# Side-chain swaps in a minibinder against a Streptomyces PIN domain protein

The binder covered a mostly helical surface of a PIN domain-containing protein from Streptomyces, where leucines and a tyrosine lay among small residues and a few charged ones.

Target sequence: MNPVAPVDVVLDDSALLALGSGNALASRLLYQAAETAAWRVHVALATLAEADRVRTGLAGHLGMLDQVVFHPLDLAAVLAASGHERSLGWCHTHHVAMPGPERPDGARVATVQPKAWDGAGVRVLDLAP

Starting binder, 77 residues: HPRRLTRRERRVVEGFARGVAAEYEGFDADEFVDQFELFIAFSEDPDPDETDAEAAERVERAARFYLGIVLFDLLNQ

Backbone model:
């Protein structure tokens, strides 16, 4: 029996801020990840750091959620962002979403601003109501 | 298509939300119930054999999780 692989989703800065404001769909993803193995929710730490500077306390709030996979800003992520015109937070989320050894199909970017990802080569999960 | 709360589910979450509103000034119980409905919209329909007690436990568990998210907003604004 082959178990169904989880759906990997990474929250961008807009989704993190929306979660901080009680967005029902972002909250649903977190609940689903806590209750089943069907979903995994990822957060890139540079993205979270930037969101926490907009909404103080958000990083501590996310850190209390056992179901979240936090990605440190390692050298590979720094190199992926090097020279890029987009913010470090955008680039770190992009890096986590791109295919790699641990996730050959990458992850979907969950966002309330899907246009921020036009042409970025990532799949999007639109959280806008 | 997003589903709606059943009558039984709505009764449970409304009671839950009113209890929270008694303790947290600024908490809008009606808004919580509306947002909870969106929160649950893509969940499966309840088991038709579910008892009242089972429904209350299921709904209260979900509501308590979502409350944690909502209270972050309320307490940090």
């Amino acid at each position: 029996m082959n178990p169904v692989a989880p759906v990997d989703v990474v929250l961008d800065d807009s989704a993190l801020l929306a979660l901080g404001s009680g967005n029902a769909l972002a909250s649903r993803l977190l609940y689903q990840a806590a209750e089943t193995a069907a979903w995994r929710v990822h957060v890139a730490l540079a993205t979270l750091a930037e969101a926490d500077r907009v909404r103080t306390g958000l990083a501590g709030h996310l850190g209390m959620l056992d179901q979240v996979v936090f990605h440190p800003l390692d050298l590979a992520a720094v190199l992926a962002a090097s020279g890029h015109e987009r913010s470090l937070g955008w680039c770190h989320t992009h890096h986590v979403a791109m295919p790699g050894p641990e996730r050959p199909d990458g992850a979907r970017v969950a966002t309330v601003q899907p246009k921020a990802w036009d042409g970025a080569g990532v799949r999007v999960l639109d959280l806008a109501p | 298509h997003p589903r709606r709360l059943t009558r039984r589910e709505r009764r449970v979450v409304e009671g839950f939300a009113r209890g929270v509103a008694a303790e947290y000034e600024g908490f809008d119980a009606d808004e919580f119930v509306d947002q909870f409905e969106l929160f649950i919209a893509f969940s499966e329909d309840p088991d038709p054999d579910e008892t009242d007690a089972e429904a209350a436990e299921r709904v209260e568990r979900a509501a308590r999780f979502y409350l944690g998210i909502v209270l972050f907003d309320l307490l940090n604004q």

Every structure here was predicted, and every binding outcome was inferred from those models rather than measured. Each trial altered the incumbent, the best design so far, and swaps were carried forward only where stated.

## Trial 1: I to M at position 40

The binder's I40, in helix 2, only grazed the target's R28. With methionine, predicted binding was much stronger, and the variant became the incumbent. M40 also just grazed R28, but backbone hydrogen bonds appeared between binder F39 and target R28, and between binder N76 and target R55. The benefit may therefore have been indirect.

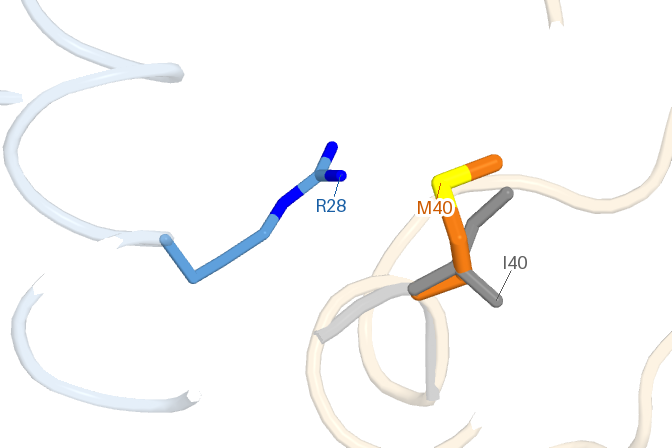
I to M at position 40 beside target R28, with the old side chain gray, the new one orange and the target blue. Here and below, any dashes link polar atoms that lie close in one sampled model; the text follows the consensus of the predictions, so the two can differ.

## Trial 2: R to A at position 11

R11, in binder helix 1, had no steady contact with the target. Alanine was predicted to be neutral. It made no lasting contact either, and although binder F39 lost its backbone hydrogen bond, this apparently cost little.

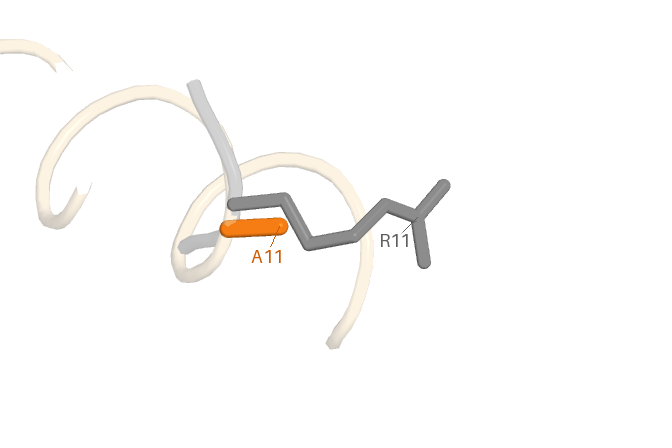
R to A at position 11, with no target residue close enough to draw.

## Trial 3: F to Q at position 39 and F to V at position 42

The binder's F39, in helix 2, lay against target S27, R28 and Y31, while its loop residue F42 covered target L25. The double swap gave a far poorer predicted binder. No reliable binding pose emerged, plausibly because aromatic packing was lost, though neither swap was isolated.

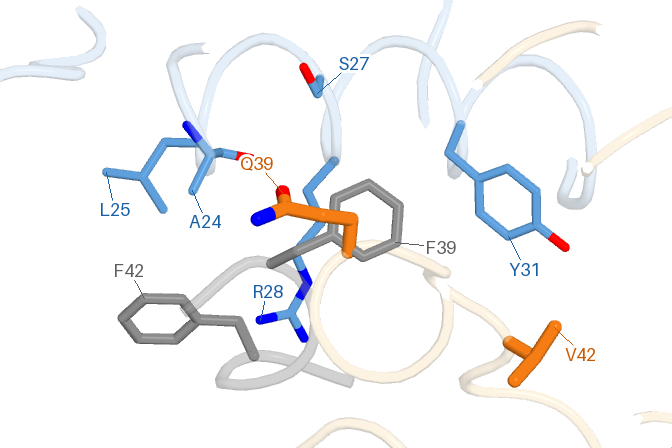
F to Q at position 39 and F to V at position 42, with target L25, S27, R28 and Y31.

## Trial 4: F to Q at position 72

F72, in binder helix 3, nestled among target G20, R55, G57, L58 and H61. Predicted affinity was much lower with glutamine. The binder could not be placed confidently, suggesting that a flexible amide was a poor substitute for a broad nonpolar ring.

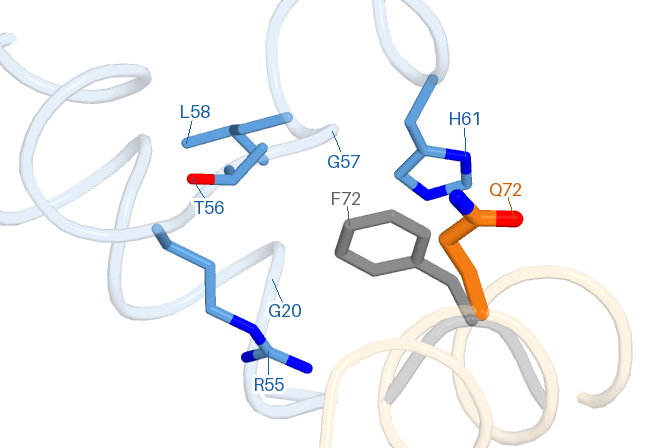
F to Q at position 72, laid onto the earlier pose near target G20, R55, L58 and H61.

## Trial 5: P to R at position 2 and G to E at position 19

Neither the binder's loop residue P2 nor its helix 1 residue G19 touched the target consistently. The variant outperformed the incumbent in silico, and both swaps were kept. R2 brushed target P129 and E19 had no steady partner, so contacts explained little. Glutamate may have stabilized the helix, but its contribution was not separated.

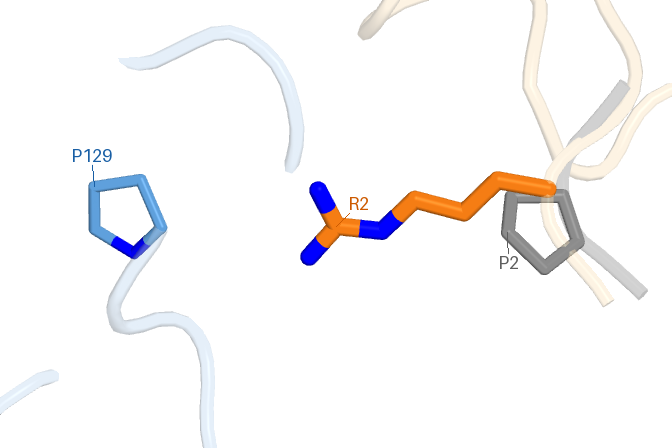
P to R at position 2, beside target P129.

## Trial 6: F to L at position 65

The binder's F65, in helix 3, rested on target L30 and Y31. Leucine made predicted binding much weaker. No dependable pose remained, so hydrophobicity alone seemed insufficient without the ring's reach and flat face.

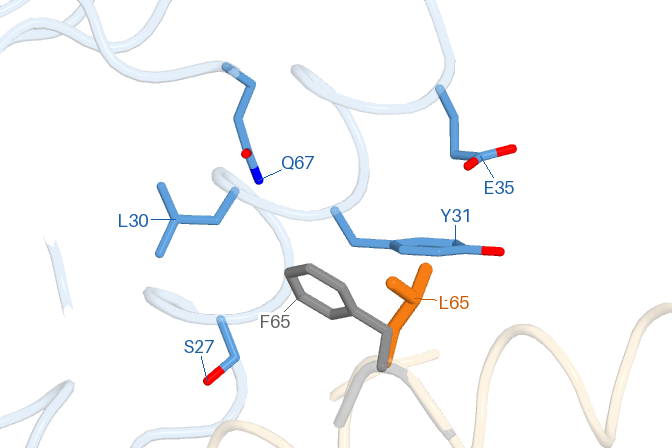
F to L at position 65, laid onto the earlier pose near target L30 and Y31.

## Trial 7: Q to H at position 35 and F to V at position 39

In binder helix 2, Q35 skimmed target A24, and F39 lay against target S27, R28 and Y31. The pair was predicted to be strongly deleterious. The binder's placement became uncertain. Losing the ring was a likely cause, although histidine could have contributed.

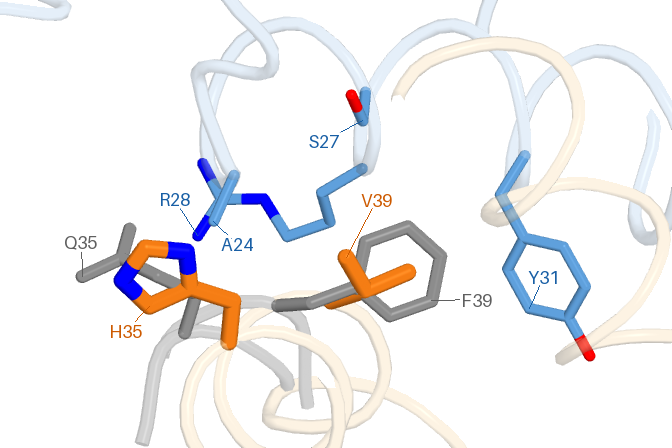
Q to H at position 35 and F to V at position 39, with target A24, S27, R28 and Y31.

## Trial 8: F to D at position 39

This swap changed only the binder's F39, the partner of target S27, R28 and Y31. Predicted affinity was far lower. No convincing complex formed, probably because a short, charged side chain could not replace the ring's packing, even with an arginine nearby.

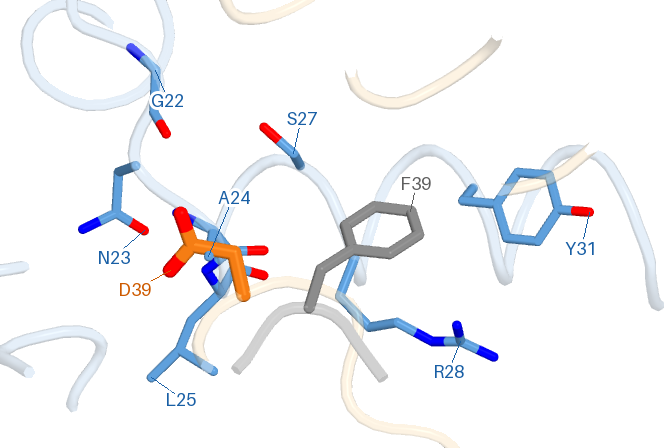
F to D at position 39, laid onto the earlier pose near target S27, R28 and Y31.

## Trial 9: F to W at position 72

In the incumbent, F72 contacted target G20, G57, L58 and H61. Tryptophan gave a far better predicted binder and was carried forward. W72 kept those partners and also reached target R55, while binder D73 gained packing against target G20. The larger ring probably covered more of the surface left open by the glycines.

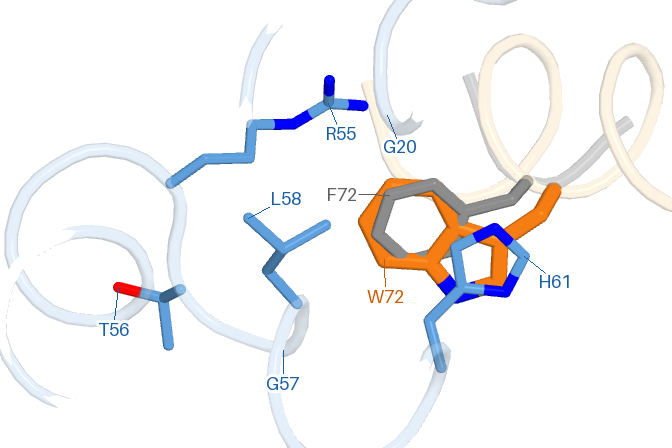
F to W at position 72, among target G20, R55, G57, L58 and H61.

## Trial 10: I to N at position 69 and W to L at position 72

In binder helix 3, I69 touched target L19, and W72 spanned the patch around target G57. The variant underperformed badly in silico. N69 retained L19 and hydrogen-bonded to target S27 and H61, but L72 lost target R55 and G57, and binder N76 lost its backbone hydrogen bond. Reduced coverage may have outweighed the new bonds, though the swaps were not separated.

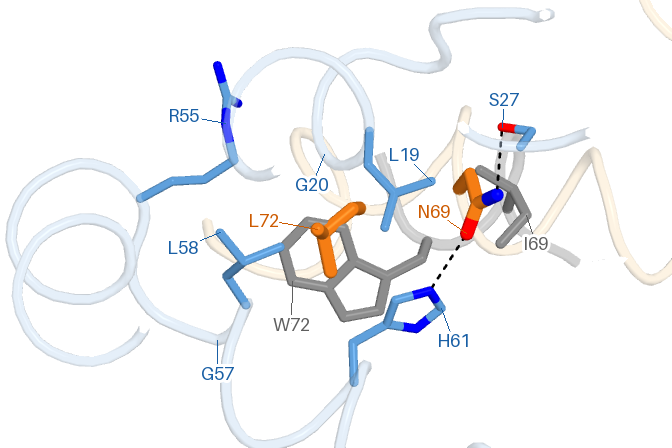
I to N at position 69 and W to L at position 72, with target L19, S27, R55 and H61.

## Trial 11: D to P at position 73

D73, in binder helix 3, sat against target G20 and S21 and formed a salt bridge with R55. Predicted binding was far weaker with proline. P73 only brushed G20 and R55, and binder N76 lost its bond to R55. Both the missing charge and proline's tendency to distort helices could have mattered.

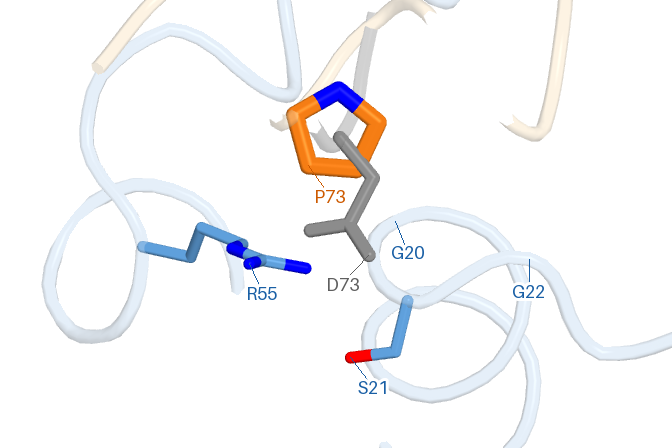
D to P at position 73, near target G20, S21 and R55.

## Trial 12: I to Q at position 69 and Q to R at position 77

The binder's I69 met target L19, and its terminal Q77 lightly touched target R55. Predicted affinity was essentially unchanged. Q69 instead leaned on target S27 and hydrogen-bonded to H61, perhaps offsetting the lost packing, while R77 remained peripheral.

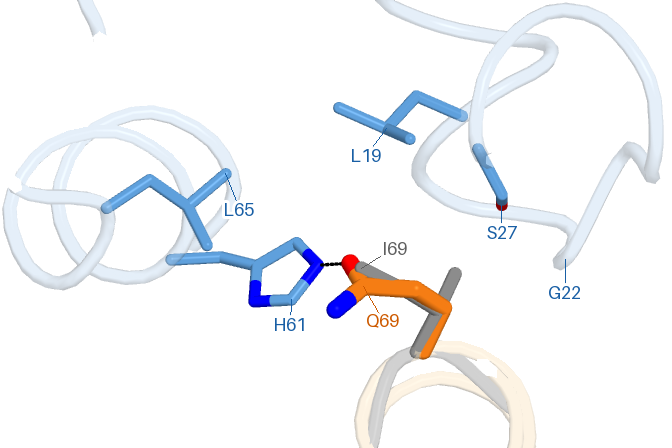
I to Q at position 69, near target L19, S27 and H61.

## Trial 13: F to L at position 65

F65, which lay against target L30 and Y31, was swapped again, now in a binder carrying W72. Leucine was predicted to be highly deleterious. The pose was again unreliable, suggesting that tryptophan elsewhere could not compensate for this ring.

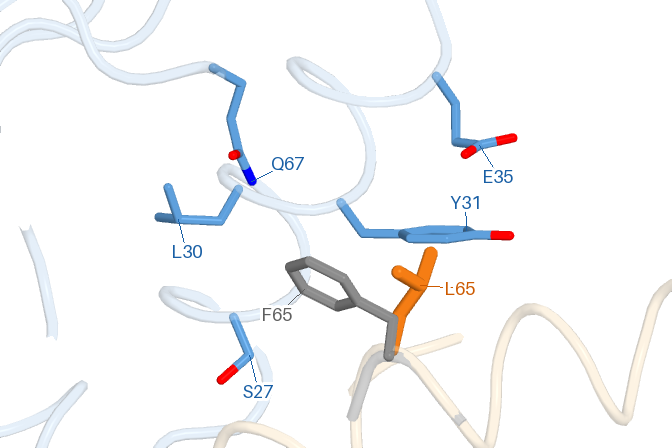
F to L at position 65, overlaid on the earlier pose beside target L30 and Y31.

## Trial 14: W to H at position 72

The binder's W72 covered target G20, R55, G57, L58 and H61. Histidine gave a much poorer predicted binder. H72 kept only H61, adding a hydrogen bond to it, while binder L38 lost target A24 and L25, and F39 lost its backbone bond. This smaller, more polar ring apparently could not fill the site.

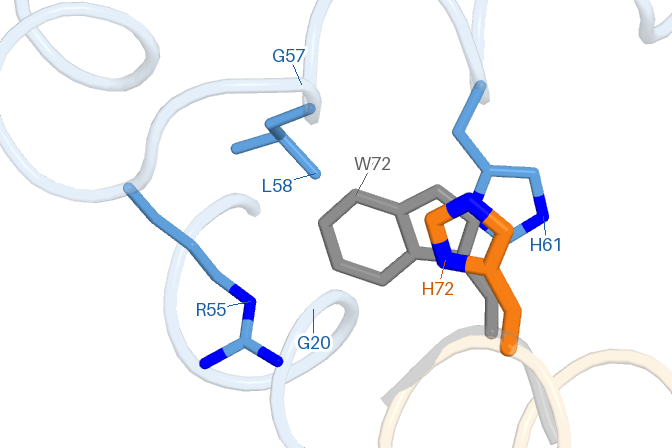
W to H at position 72, among target G20, R55, G57, L58 and H61.

## Trial 15: P to E at position 48

P48, in a binder loop, had no persistent target contact. Predicted binding was about the same with glutamate. E48 likewise found no partner, consistent with a position outside the interface.

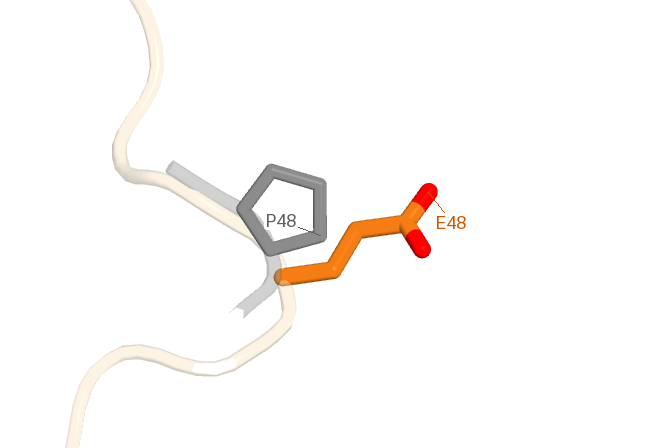
P to E at position 48, with no target residue within drawing range.

## Trial 16: A to S at position 62

A62, in binder helix 3, sat against target Y31. The swap was predicted to be neutral. S62 kept that packing and added a hydrogen bond to Y31, while binder F39 lost its backbone bond. Serine seemed small enough to fit, but offered no net gain.

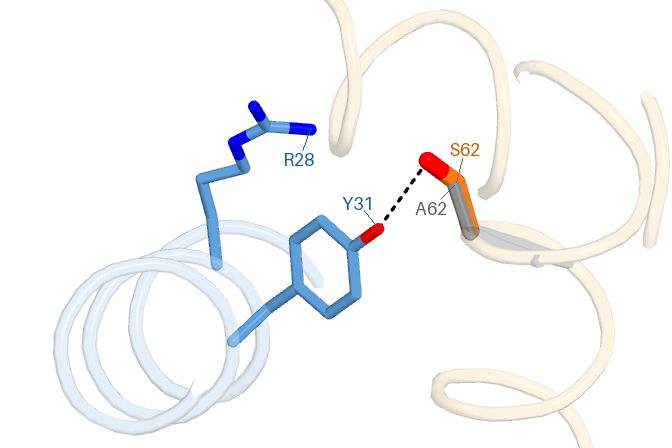
A to S at position 62, beside target R28 and Y31.

## Trial 17: M to R at position 40 and Y to V at position 66

The binder's M40 grazed target R28. Its Y66, in helix 3, contacted target A24 and S27 and hydrogen-bonded to the backbone of G22. Together the swaps left predicted affinity much lower. No trustworthy pose emerged. Losing tyrosine's contacts, placing a positive charge near R28, or both could have been responsible.

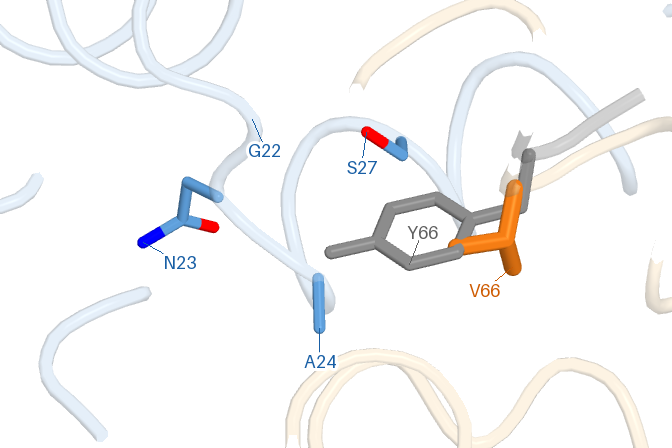
Y to V at position 66, laid onto the earlier pose near target G22, A24 and S27.

## The swaps carried forward

The best design came from trial 9 and was a far better predicted binder than the start, with a confidently modelled interface. It combined P to R at position 2, G to E at position 19, I to M at position 40 and F to W at position 72.

Final binder: HRRRLTRRERRVVEGFAREVAAEYEGFDADEFVDQFELFMAFSEDPDPDETDAEAAERVERAARFYLGIVLWDLLNQ

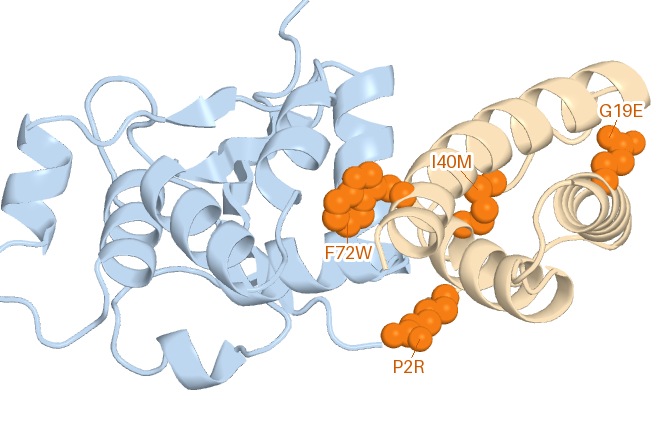
The final complex, with the target pale blue, the binder pale orange and the changed side chains as orange spheres.

## What the target wanted from a binder

The predictions favored broad aromatic side chains on the binder: F39 against target S27, R28 and Y31, F65 against L30 and Y31, and tryptophan at position 72 across G20, R55, G57, L58 and H61. They also favored binder D73, paired with target R55, and methionine over isoleucine at position 40. Binder F42 and Y66 seemed worth retaining, although neither was changed alone.

Binder position 62 tolerated serine, position 69 tolerated glutamine in a paired swap, and the swaps at positions 11 and 48 mattered little. The predictions argued against proline at position 73, and against smaller or more polar replacements for the aromatic anchors, even when a new hydrogen bond formed.